Scientist: How does an antibody grip a largely helical surface where acidic and basic side chains lie mixed with a few hydrophobic ones? That is the problem on this bacterial winged helix-turn-helix transcriptional regulator.

The target sequence is: MSTKNREKVIRQFHRQAPLFSALGDPSRIDLLMKLSDGKLHSITELTEGTSVSRQAVTKHLRILEDASLIRGIRKGRESLFRIEPRSLDEAKYTLDEISRQWDQALSRLKAFVEE

The starting antibody Fv, numbered sequentially along each chain, is: VH: QVQLVQSGAEVKKPGSSVKVSCKASGYPSNFFVIHWVRQAPGQGLEWIGYILFGGTLTEYNQKFKDKATITADESTNTAYMELSSLRSEDTAVYYCARLPRFYSYWGQGTLVTVSS VL: DIQMTQSPSTLSASVGDRVTITCSASSSVSNLHWYQQKPGKAPKLLIYTADNLQSGVPARFSGSGSGTEFTLTISSLQPDDFATYYCHQSYSSPDTFGQGTKVEVK

Co-folded model of the target and the binder:
Amino acid sequence: MSTKNREKVIRQFHRQAPLFSALGDPSRIDLLMKLSDGKLHSITELTEGTSVSRQAVTKHLRILEDASLIRGIRKGRESLFRIEPRSLDEAKYTLDEISRQWDQALSRLKAFVEE
Amino acid sequence: QVQLVQSGAEVKKPGSSVKVSCKASGYPSNFFVIHWVRQAPGQGLEWIGYILFGGTLTEYNQKFKDKATITADESTNTAYMELSSLRSEDTAVYYCARLPRFYSYWGQGTLVTVSS
Amino acid sequence: DIQMTQSPSTLSASVGDRVTITCSASSSVSNLHWYQQKPGKAPKLLIYTADNLQSGVPARFSGSGSGTEFTLTISSLQPDDFATYYCHQSYSSPDTFGQGTKVEVK
Repeated sequence: MSTKNREKVIRQFHRQAPLFSALGDPSRIDLLMKLSDGKLHSITELTEGTSVSRQAVTKHLRILEDASLIRGIRKGRESLFRIEPRSLDEAKYTLDEISRQWDQALSRLKAFVEE
Repeated sequence: QVQLVQSGAEVKKPGSSVKVSCKASGYPSNFFVIHWVRQAPGQGLEWIGYILFGGTLTEYNQKFKDKATITADESTNTAYMELSSLRSEDTAVYYCARLPRFYSYWGQGTLVTVSS
Repeated sequence: DIQMTQSPSTLSASVGDRVTITCSASSSVSNLHWYQQKPGKAPKLLIYTADNLQSGVPARFSGSGSGTEFTLTISSLQPDDFATYYCHQSYSSPDTFGQGTKVEVK
């Protein structure tokens, strides 16, 4: 990979730090798993069966929303939430690029060592 | 490099349907999202919805829920949008796009013209 | 739906001018983006998440704002900058765009 391409990937990875920060919490992972069915859920529904308060769930949902991991929608007076795959698409794209660079680096090291 | 290539322009009569294709290439993964956005002549941009490859999740703007059907063929990395019961106000350029927060990739657009 | 209202709808300017375009959201948004579109072409991302300059976009473009009020600024307008500009929120479903601001030659 050229130096310019490596720099582009590093900048792209830095841009995704907030996404990985949003994913770095067990309660937020649990909320994402509940939302993985692709259906709309209320805060009350998302709070059921958890050990955390409704206020804590609301704070976590805002963090996930700001990272584009979920989308809010208003239906009457209720706030409902649904998974938003946009940021996961973005993260997977970047991780695949990093993995490809490591494969290329390992291939170059292998060729060097076997000479 | 990511590319989105759409099917060519269509001229349709009112009451008919049209299916626009969008082939994705250059993406390193089979997990990605394709959005559809339209632009009527001289007008702004309207979001129609998306489909997730690597799953079956779709989301529609309620305005288009009865007009548009978004599907995908994961084996060819191709998304489709079918517009039904076409009317003259459906005349627009239809774009497919990848719209992550930190970058965007757009197809070249497909002009759909609905006239008698 | 969150309405995005741009101001002005049309702006006449000369090369070298400082151009300011505003976008007002009907409720608070955190994922606000700016696009440039030229006739016959797809939109091009300029600014993401209010104030982050996209790679390959000239430094004369900048974004600011939060909550419901956002601004796109072109510090010294160039001939290539005559185009239509759109704001876009991706925070709440459905995604919505502003109606556009056409920047044209004075």

Colleague: Every structure and outcome here is a computed prediction, with no assay behind it. At the start, heavy-chain Val33, Tyr50, Leu52 and Leu57 surround target Pro85. Heavy-chain Arg98 pairs with target Asp89, and light-chain Asp95 with target Arg86.

Scientist: Is heavy-chain Tyr27→Leu with Tyr103→His stronger, weaker or unchanged?

Colleague: Unchanged in predicted binding, so the parent sequence, our best so far, stays. Both tyrosines only graze the target. The pose shifts, with Leu27 making no lasting contact and His103 just reaching target Tyr93, so there seems little to lose.

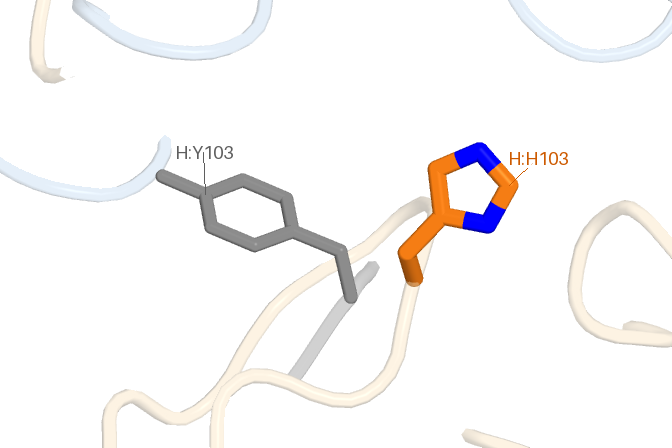
Heavy-chain Tyr103→His, with the old binder overlaid on the new pose, old side chain gray and new orange; target residues, blue in close-ups, are too distant to appear. Here and below, any dashes link polar atoms that lie close in one sampled model; the text goes by what most predictions agree on, which may be fewer bonds.

Scientist: Do heavy-chain Phe32→Met, Tyr50→Leu and Leu57→Arg improve binding?

Colleague: No, predicted binding worsens, and the mutant has no reliable pose. Phe32 only brushes target Asp89, but the CDR-H2 residues Tyr50 and Leu57 both cover target Pro85. Shrinking one and charging the other may spoil that nonpolar cover.

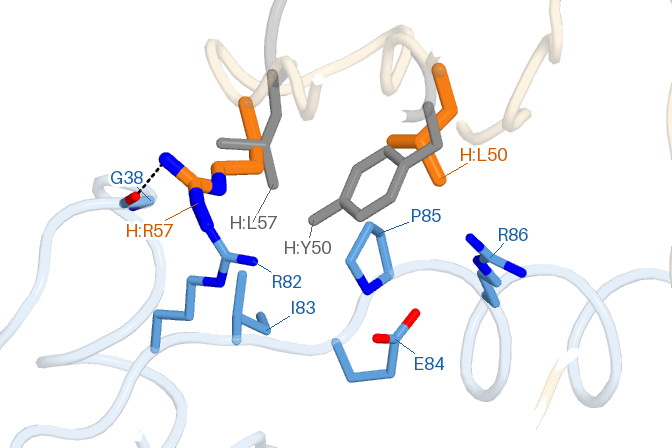
Heavy-chain Leu57→Arg and Tyr50→Leu, with target Gly38 and Arg82 through Arg86.

Scientist: Is heavy-chain Arg98→Ser with light-chain Tyr91→Phe better, worse or equivalent?

Colleague: Far worse, by prediction, with no dependable placement. Tyr91 has no stable contact in this parent sequence, whereas Arg98 in CDR-H3 forms a salt bridge to target Asp89. Short, neutral serine cannot replace that, making it the likelier culprit.

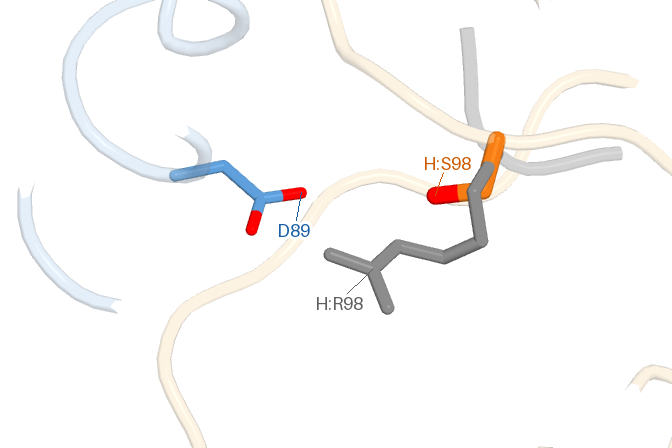
Heavy-chain Arg98→Ser, overlaid on the earlier pose, with target Asp89.

Scientist: Where does heavy-chain Ser29→Tyr with light-chain Asn31→Thr and His88→Trp fall: stronger, weaker or unchanged?

Colleague: No change is predicted. Ser29 in CDR-H1 skims target Lys92, while tyrosine lies against target Lys92 and Asp96 and hydrogen-bonds to target Arg100. Neither light-chain position engages the target before or after. Contacts also appear elsewhere, so the lack of benefit is unexplained.

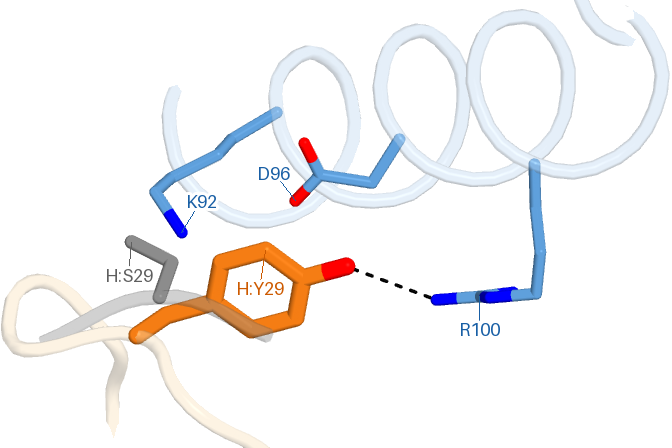
Heavy-chain Ser29→Tyr, the old binder overlaid on the new pose, with target Lys92, Asp96 and Arg100.

Scientist: Do heavy-chain Ser29→Trp and Tyr50→Arg with light-chain Tyr91→Lys help?

Colleague: No, modelled binding is worse and the pose is uncertain. Tyr50's ring no longer covers target Pro85, and the added positive charges may be unwelcome near target Arg71 and Arg86. The bulky tryptophan could also contribute.

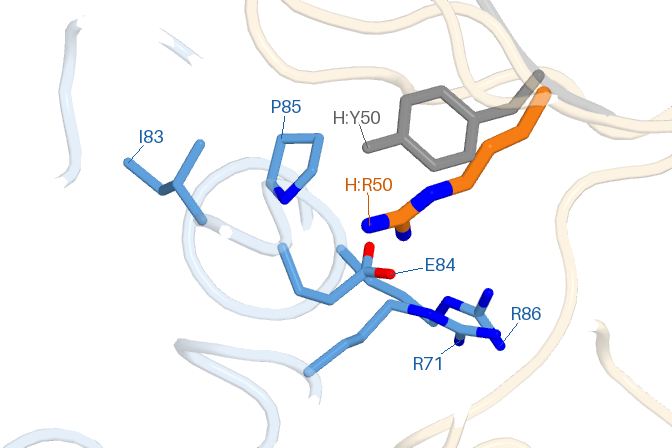
Heavy-chain Tyr50→Arg, overlaid on the earlier pose, with target Arg71, Pro85 and Arg86.

Scientist: How do you rate heavy-chain Pro100→Leu with light-chain Ser90→Ile?

Colleague: A better predicted binder, and the new parent sequence. In CDR-H3, Pro100 rests on target Glu90, while leucine also reaches target Tyr93, whose ring suits a nonpolar partner. Light-chain position 90 still only grazes target Arg86. The pose shifts, heavy-chain Tyr50 hydrogen-bonds to target Arg82, and light-chain Tyr91 engages target Arg86. Either swap could be responsible.

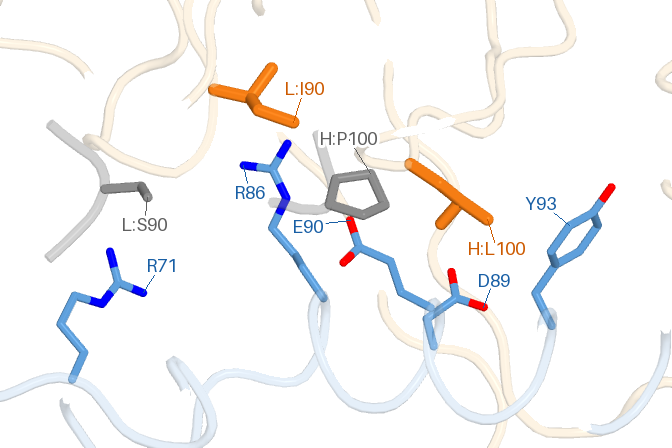
Heavy-chain Pro100→Leu and light-chain Ser90→Ile, with target Arg86, Glu90 and Tyr93.

Scientist: Stronger, weaker or unchanged for heavy-chain Ser29→Ile with light-chain Ile90→Thr and Asp95→Glu?

Colleague: Weaker, as modelled. Ile29 remains marginal, Thr90 loses the faint contact with target Arg86, and Glu95 keeps the salt bridge to it. However, heavy-chain His35 stops packing against that arginine, and light-chain Tyr91 loses its hydrogen bond to the arginine's backbone. The surrounding fit may matter alongside charge.

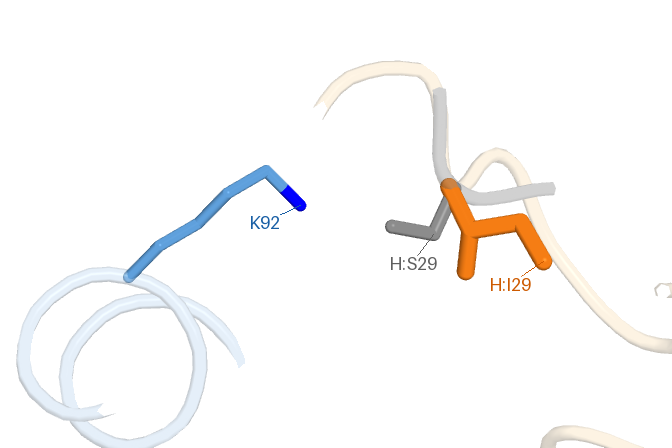
Heavy-chain Ser29→Ile, with target Lys92.

Scientist: Does binding improve with heavy-chain Leu57→Ile and Phe102→Met plus light-chain Tyr48→Glu?

Colleague: Yes, in the prediction, and all three enter the parent sequence. Ile57 keeps target Gly38 but leaves Pro85. Phe102 lies against target Gln12, Glu90 and Tyr93, whereas methionine meets target Lys8 and Gln12, with a backbone hydrogen bond to Lys8. Framework Tyr48 hardly reaches target Arg15, but glutamate forms salt bridges to target Arg11 and Arg15.

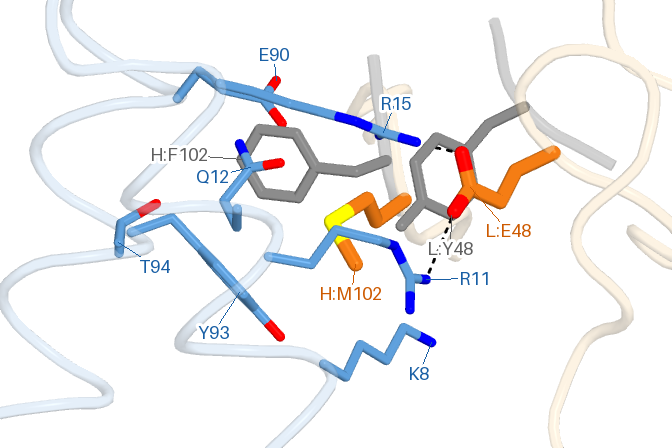
Heavy-chain Phe102→Met and light-chain Tyr48→Glu, with target Lys8, Arg11, Gln12, Arg15 and Tyr93.

Scientist: Are the reversals, heavy-chain Met102→Phe and light-chain Glu48→Tyr, better, worse or equivalent?

Colleague: Equivalent in computed binding, so Met102 and Glu48 stay. Glu48's salt bridges vanish, phenylalanine regains its former contacts, and heavy-chain Arg101 pairs with target Glu90. This points to the retained heavy-chain Ile57 as the source of the previous gain, although its contacts do not show why.

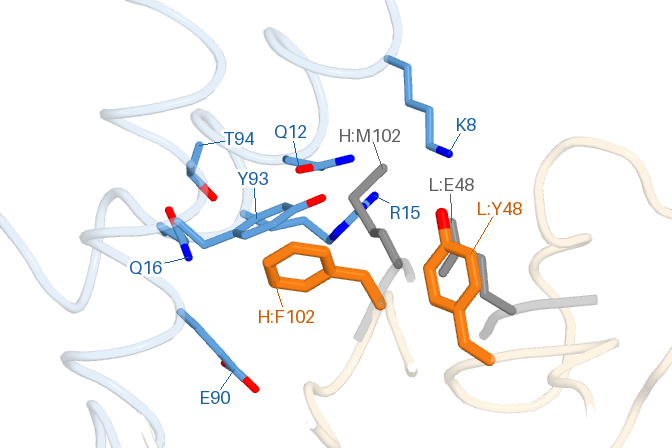
Heavy-chain Met102→Phe and light-chain Glu48→Tyr, with target Gln12, Arg15, Glu90 and Tyr93.

Scientist: How would you class heavy-chain His35→Leu, Arg98→Tyr and Arg101→Asn?

Colleague: As a weaker predicted binder. Leu35 still meets target Arg86, and Asn101 keeps the backbone hydrogen bond to target Glu90 while leaving target Arg15. Tyr98 hydrogen-bonds to target Asp89 and touches target Tyr93, but those neutral contacts may not repay the lost salt bridge.

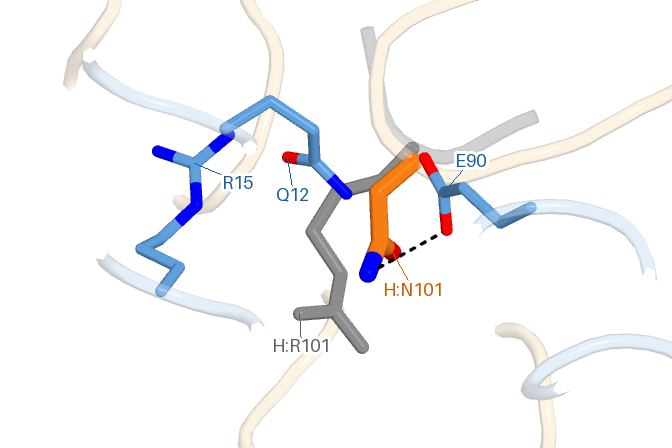
Heavy-chain Arg101→Asn, with target Gln12, Arg15 and Glu90.

Scientist: Do heavy-chain Ile57→Arg and Tyr103→Leu with light-chain Asn52→Phe improve binding?

Colleague: No, it is expected to be far worse, and no trustworthy pose emerges. In the parent sequence, Ile57 sits against target Gly38, Tyr103 against target Lys8 and Tyr93, and Asn52 near target Arg11 and Arg15. Arginine at 57 again accompanies a loss, perhaps through repulsion by target Arg82, but neither mutant isolates it.

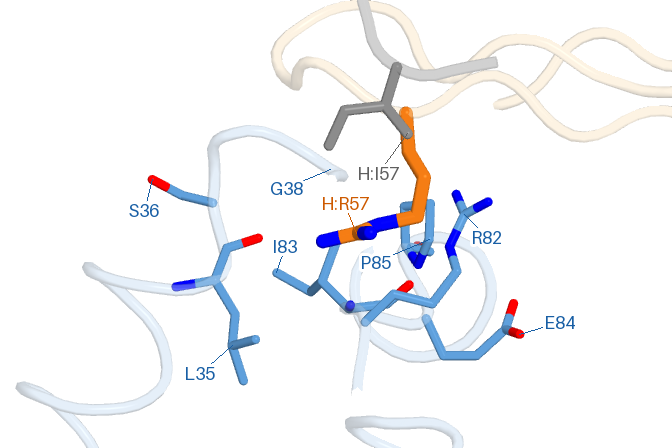
Heavy-chain Ile57→Arg, overlaid on the earlier pose, with target Gly38, Arg82, Ile83 and Pro85.

Scientist: Better, worse or equivalent for heavy-chain Arg101→Thr with light-chain Tyr91→Ser?

Colleague: Predicted to be equivalent, and not carried forward. Thr101 trades target Arg15 for Gln12, keeps the backbone hydrogen bond to target Glu90 and adds another through its side chain. That may offset losing Tyr91's contacts with target Arg86 and Glu90. Position 101 apparently need not be charged.

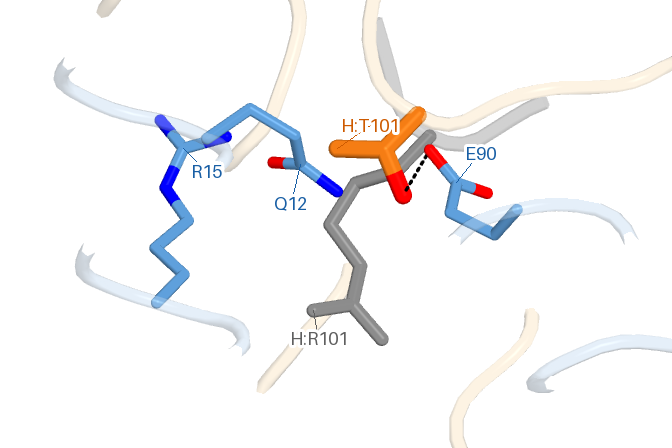
Heavy-chain Arg101→Thr, with target Gln12, Arg15 and Glu90.

Scientist: Do heavy-chain Leu52→Val, Arg98→Thr and Arg101→Tyr leave binding stronger, weaker or unchanged?

Colleague: Weaker, by computation. Val52 still covers target Pro85, and Tyr101 preserves the contacts with target Arg15 and Glu90. Thr98 has no lasting contact, which again casts suspicion on losing the salt bridge to target Asp89.

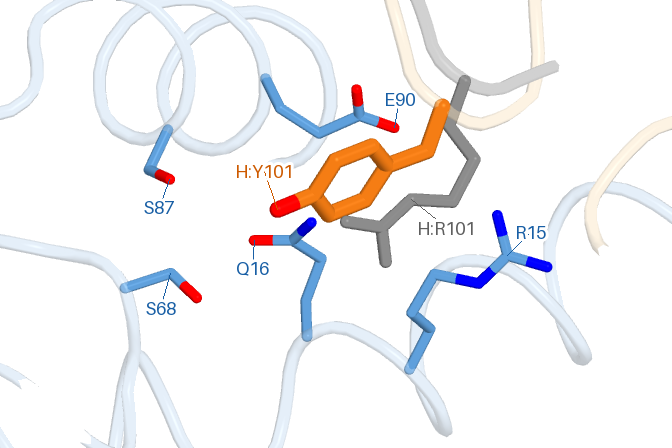
Heavy-chain Arg101→Tyr, with target Arg15, Gln16, Ser87 and Glu90.

Scientist: Is anything gained from heavy-chain Phe31→Leu, Tyr103→Phe and Tyr105→His?

Colleague: No, the prediction is roughly neutral, and the parent sequence stands. Leu31 keeps target Lys92 but loses Leu88, Phe103 keeps target Tyr93 but loses Lys8, and His105 drops the hydrogen bond to target Tyr93. New packing elsewhere against target Pro85 and Asp89 may compensate.

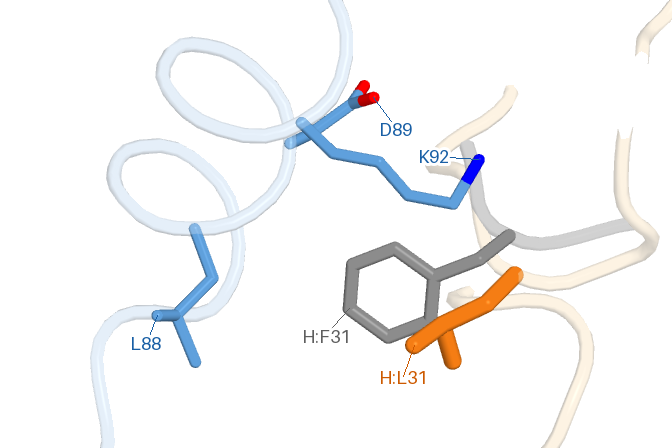
Heavy-chain Phe31→Leu, with target Leu88, Asp89 and Lys92.

Scientist: What is the verdict on heavy-chain Val33→Arg and Met102→Tyr with light-chain Gln54→Asn?

Colleague: A far worse predicted binder, with no settled pose. Val33 nestles against target Asp89 and makes a backbone hydrogen bond to it, so a long arginine may not fit. Met102 and Gln54 both hydrogen-bond to target Lys8, and their swaps could disturb that edge too.

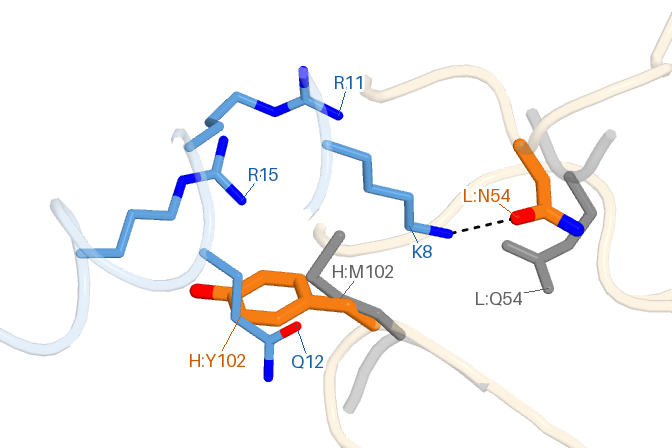
Heavy-chain Met102→Tyr and light-chain Gln54→Asn, with target Lys8, Arg11, Gln12 and Arg15.

Scientist: Stronger, weaker or unchanged with heavy-chain Thr58→Gly and Leu99→Lys plus light-chain Asn52→Ser?

Colleague: Much weaker in the model, which cannot place it confidently. Thr58 makes a backbone hydrogen bond to target Arg82 that flexible glycine might loosen. Leu99 skims target Arg86, where lysine would bring a like charge. Asn52's contacts are slight, but the blame cannot be apportioned.

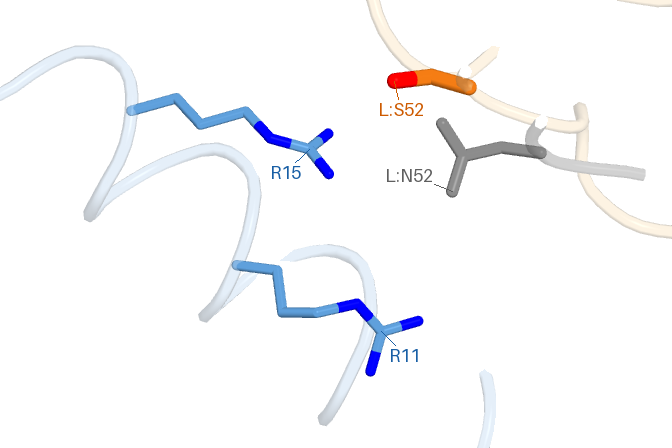
Light-chain Asn52→Ser, with target Arg11 and Arg15.

Scientist: Do heavy-chain Arg101→Pro, Met102→Phe and Tyr103→Ala strengthen binding?

Colleague: No, computed binding worsens. Phe102 packs broadly against target Lys8, Val9, Gln12 and Tyr93, but the backbone hydrogen bonds at 101 and 102 disappear, and Ala103 scarcely reaches target Tyr93. Proline has no amide hydrogen, which may explain the lost bond to target Glu90.

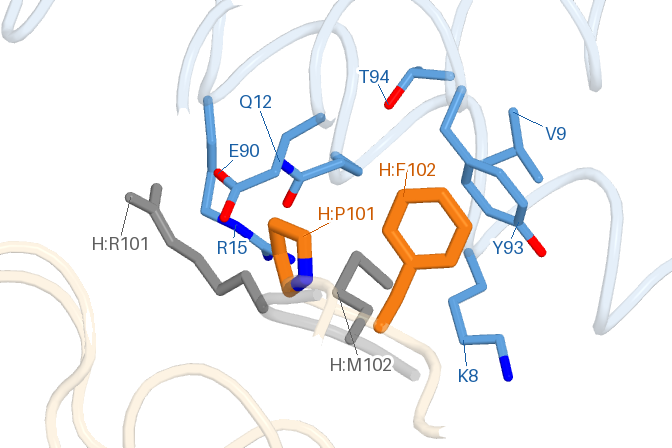
Heavy-chain Met102→Phe and Arg101→Pro, with target Lys8, Val9, Gln12, Glu90 and Tyr93.

Scientist: Are heavy-chain Phe31→Trp and Ile34→Leu with light-chain Ile90→Asp better, worse or equivalent?

Colleague: Better in predicted binding, and all are kept. Phe31 meets target Leu88 and Lys92, and the larger tryptophan also spans target Pro85 and Asp89. Asp90 in CDR-L3 turns a faint contact with target Arg86 into a salt bridge. Position 34 stays out of contact, and light-chain Glu48 loses target Arg11. Broader packing and charge pairing plausibly help, though neither is isolated.

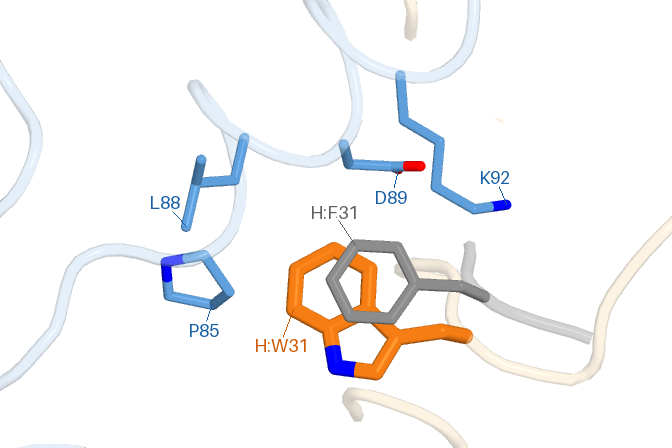
Heavy-chain Phe31→Trp, with target Pro85, Leu88, Asp89 and Lys92.

Scientist: Which design is best overall?

Colleague: That mutant, which carries heavy-chain Trp31, Leu34, Ile57, Leu100 and Met102 with light-chain Glu48 and Asp90. It is predicted to bind far better than the start, with moderate confidence in its interface.

Its sequence is: VH: QVQLVQSGAEVKKPGSSVKVSCKASGYPSNWFVLHWVRQAPGQGLEWIGYILFGGTITEYNQKFKDKATITADESTNTAYMELSSLRSEDTAVYYCARLLRMYSYWGQGTLVTVSS VL: DIQMTQSPSTLSASVGDRVTITCSASSSVSNLHWYQQKPGKAPKLLIETADNLQSGVPARFSGSGSGTEFTLTISSLQPDDFATYYCHQDYSSPDTFGQGTKVEVK

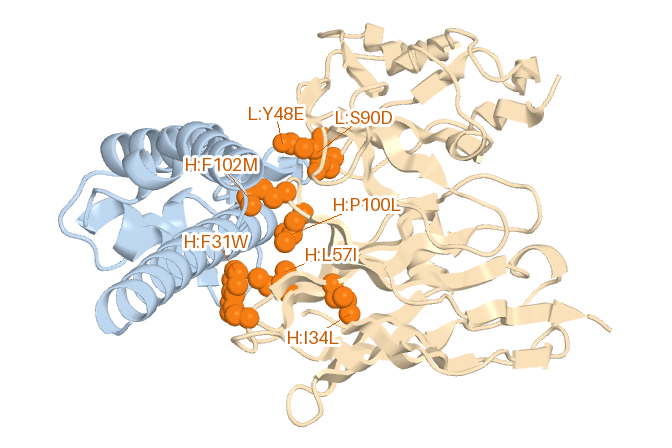
The final complex, target pale blue and binder pale orange, with side chains that differ from the start as orange spheres.

Scientist: So what does this target want from a binder?

Colleague: The predictions favor matched charges set within nonpolar packing. Heavy-chain Arg98 faces target Asp89, and every mutant replacing it fares worse. Light-chain Asp90 and Asp95 face target Arg86, and heavy-chain Glu59 faces target Arg71 and Arg82.

Around target Pro85, they favor heavy-chain aromatics at 31 and 50, compact Val33 and aliphatic Leu52, with Ile57 alongside at target Gly38. Target Tyr93 takes hydrophobic side chains at heavy-chain 100, 102 and 103, while heavy-chain 101 should keep its backbone hydrogen bond to target Glu90. Extra contacts from heavy-chain 29 or light-chain 48 bring no clear predicted benefit.

They argue against new positive charges at heavy-chain 33, 50, 57 and 99, glycine at 58, proline at 101 and losing the ring at 103, though each warning rests on swaps made in combination.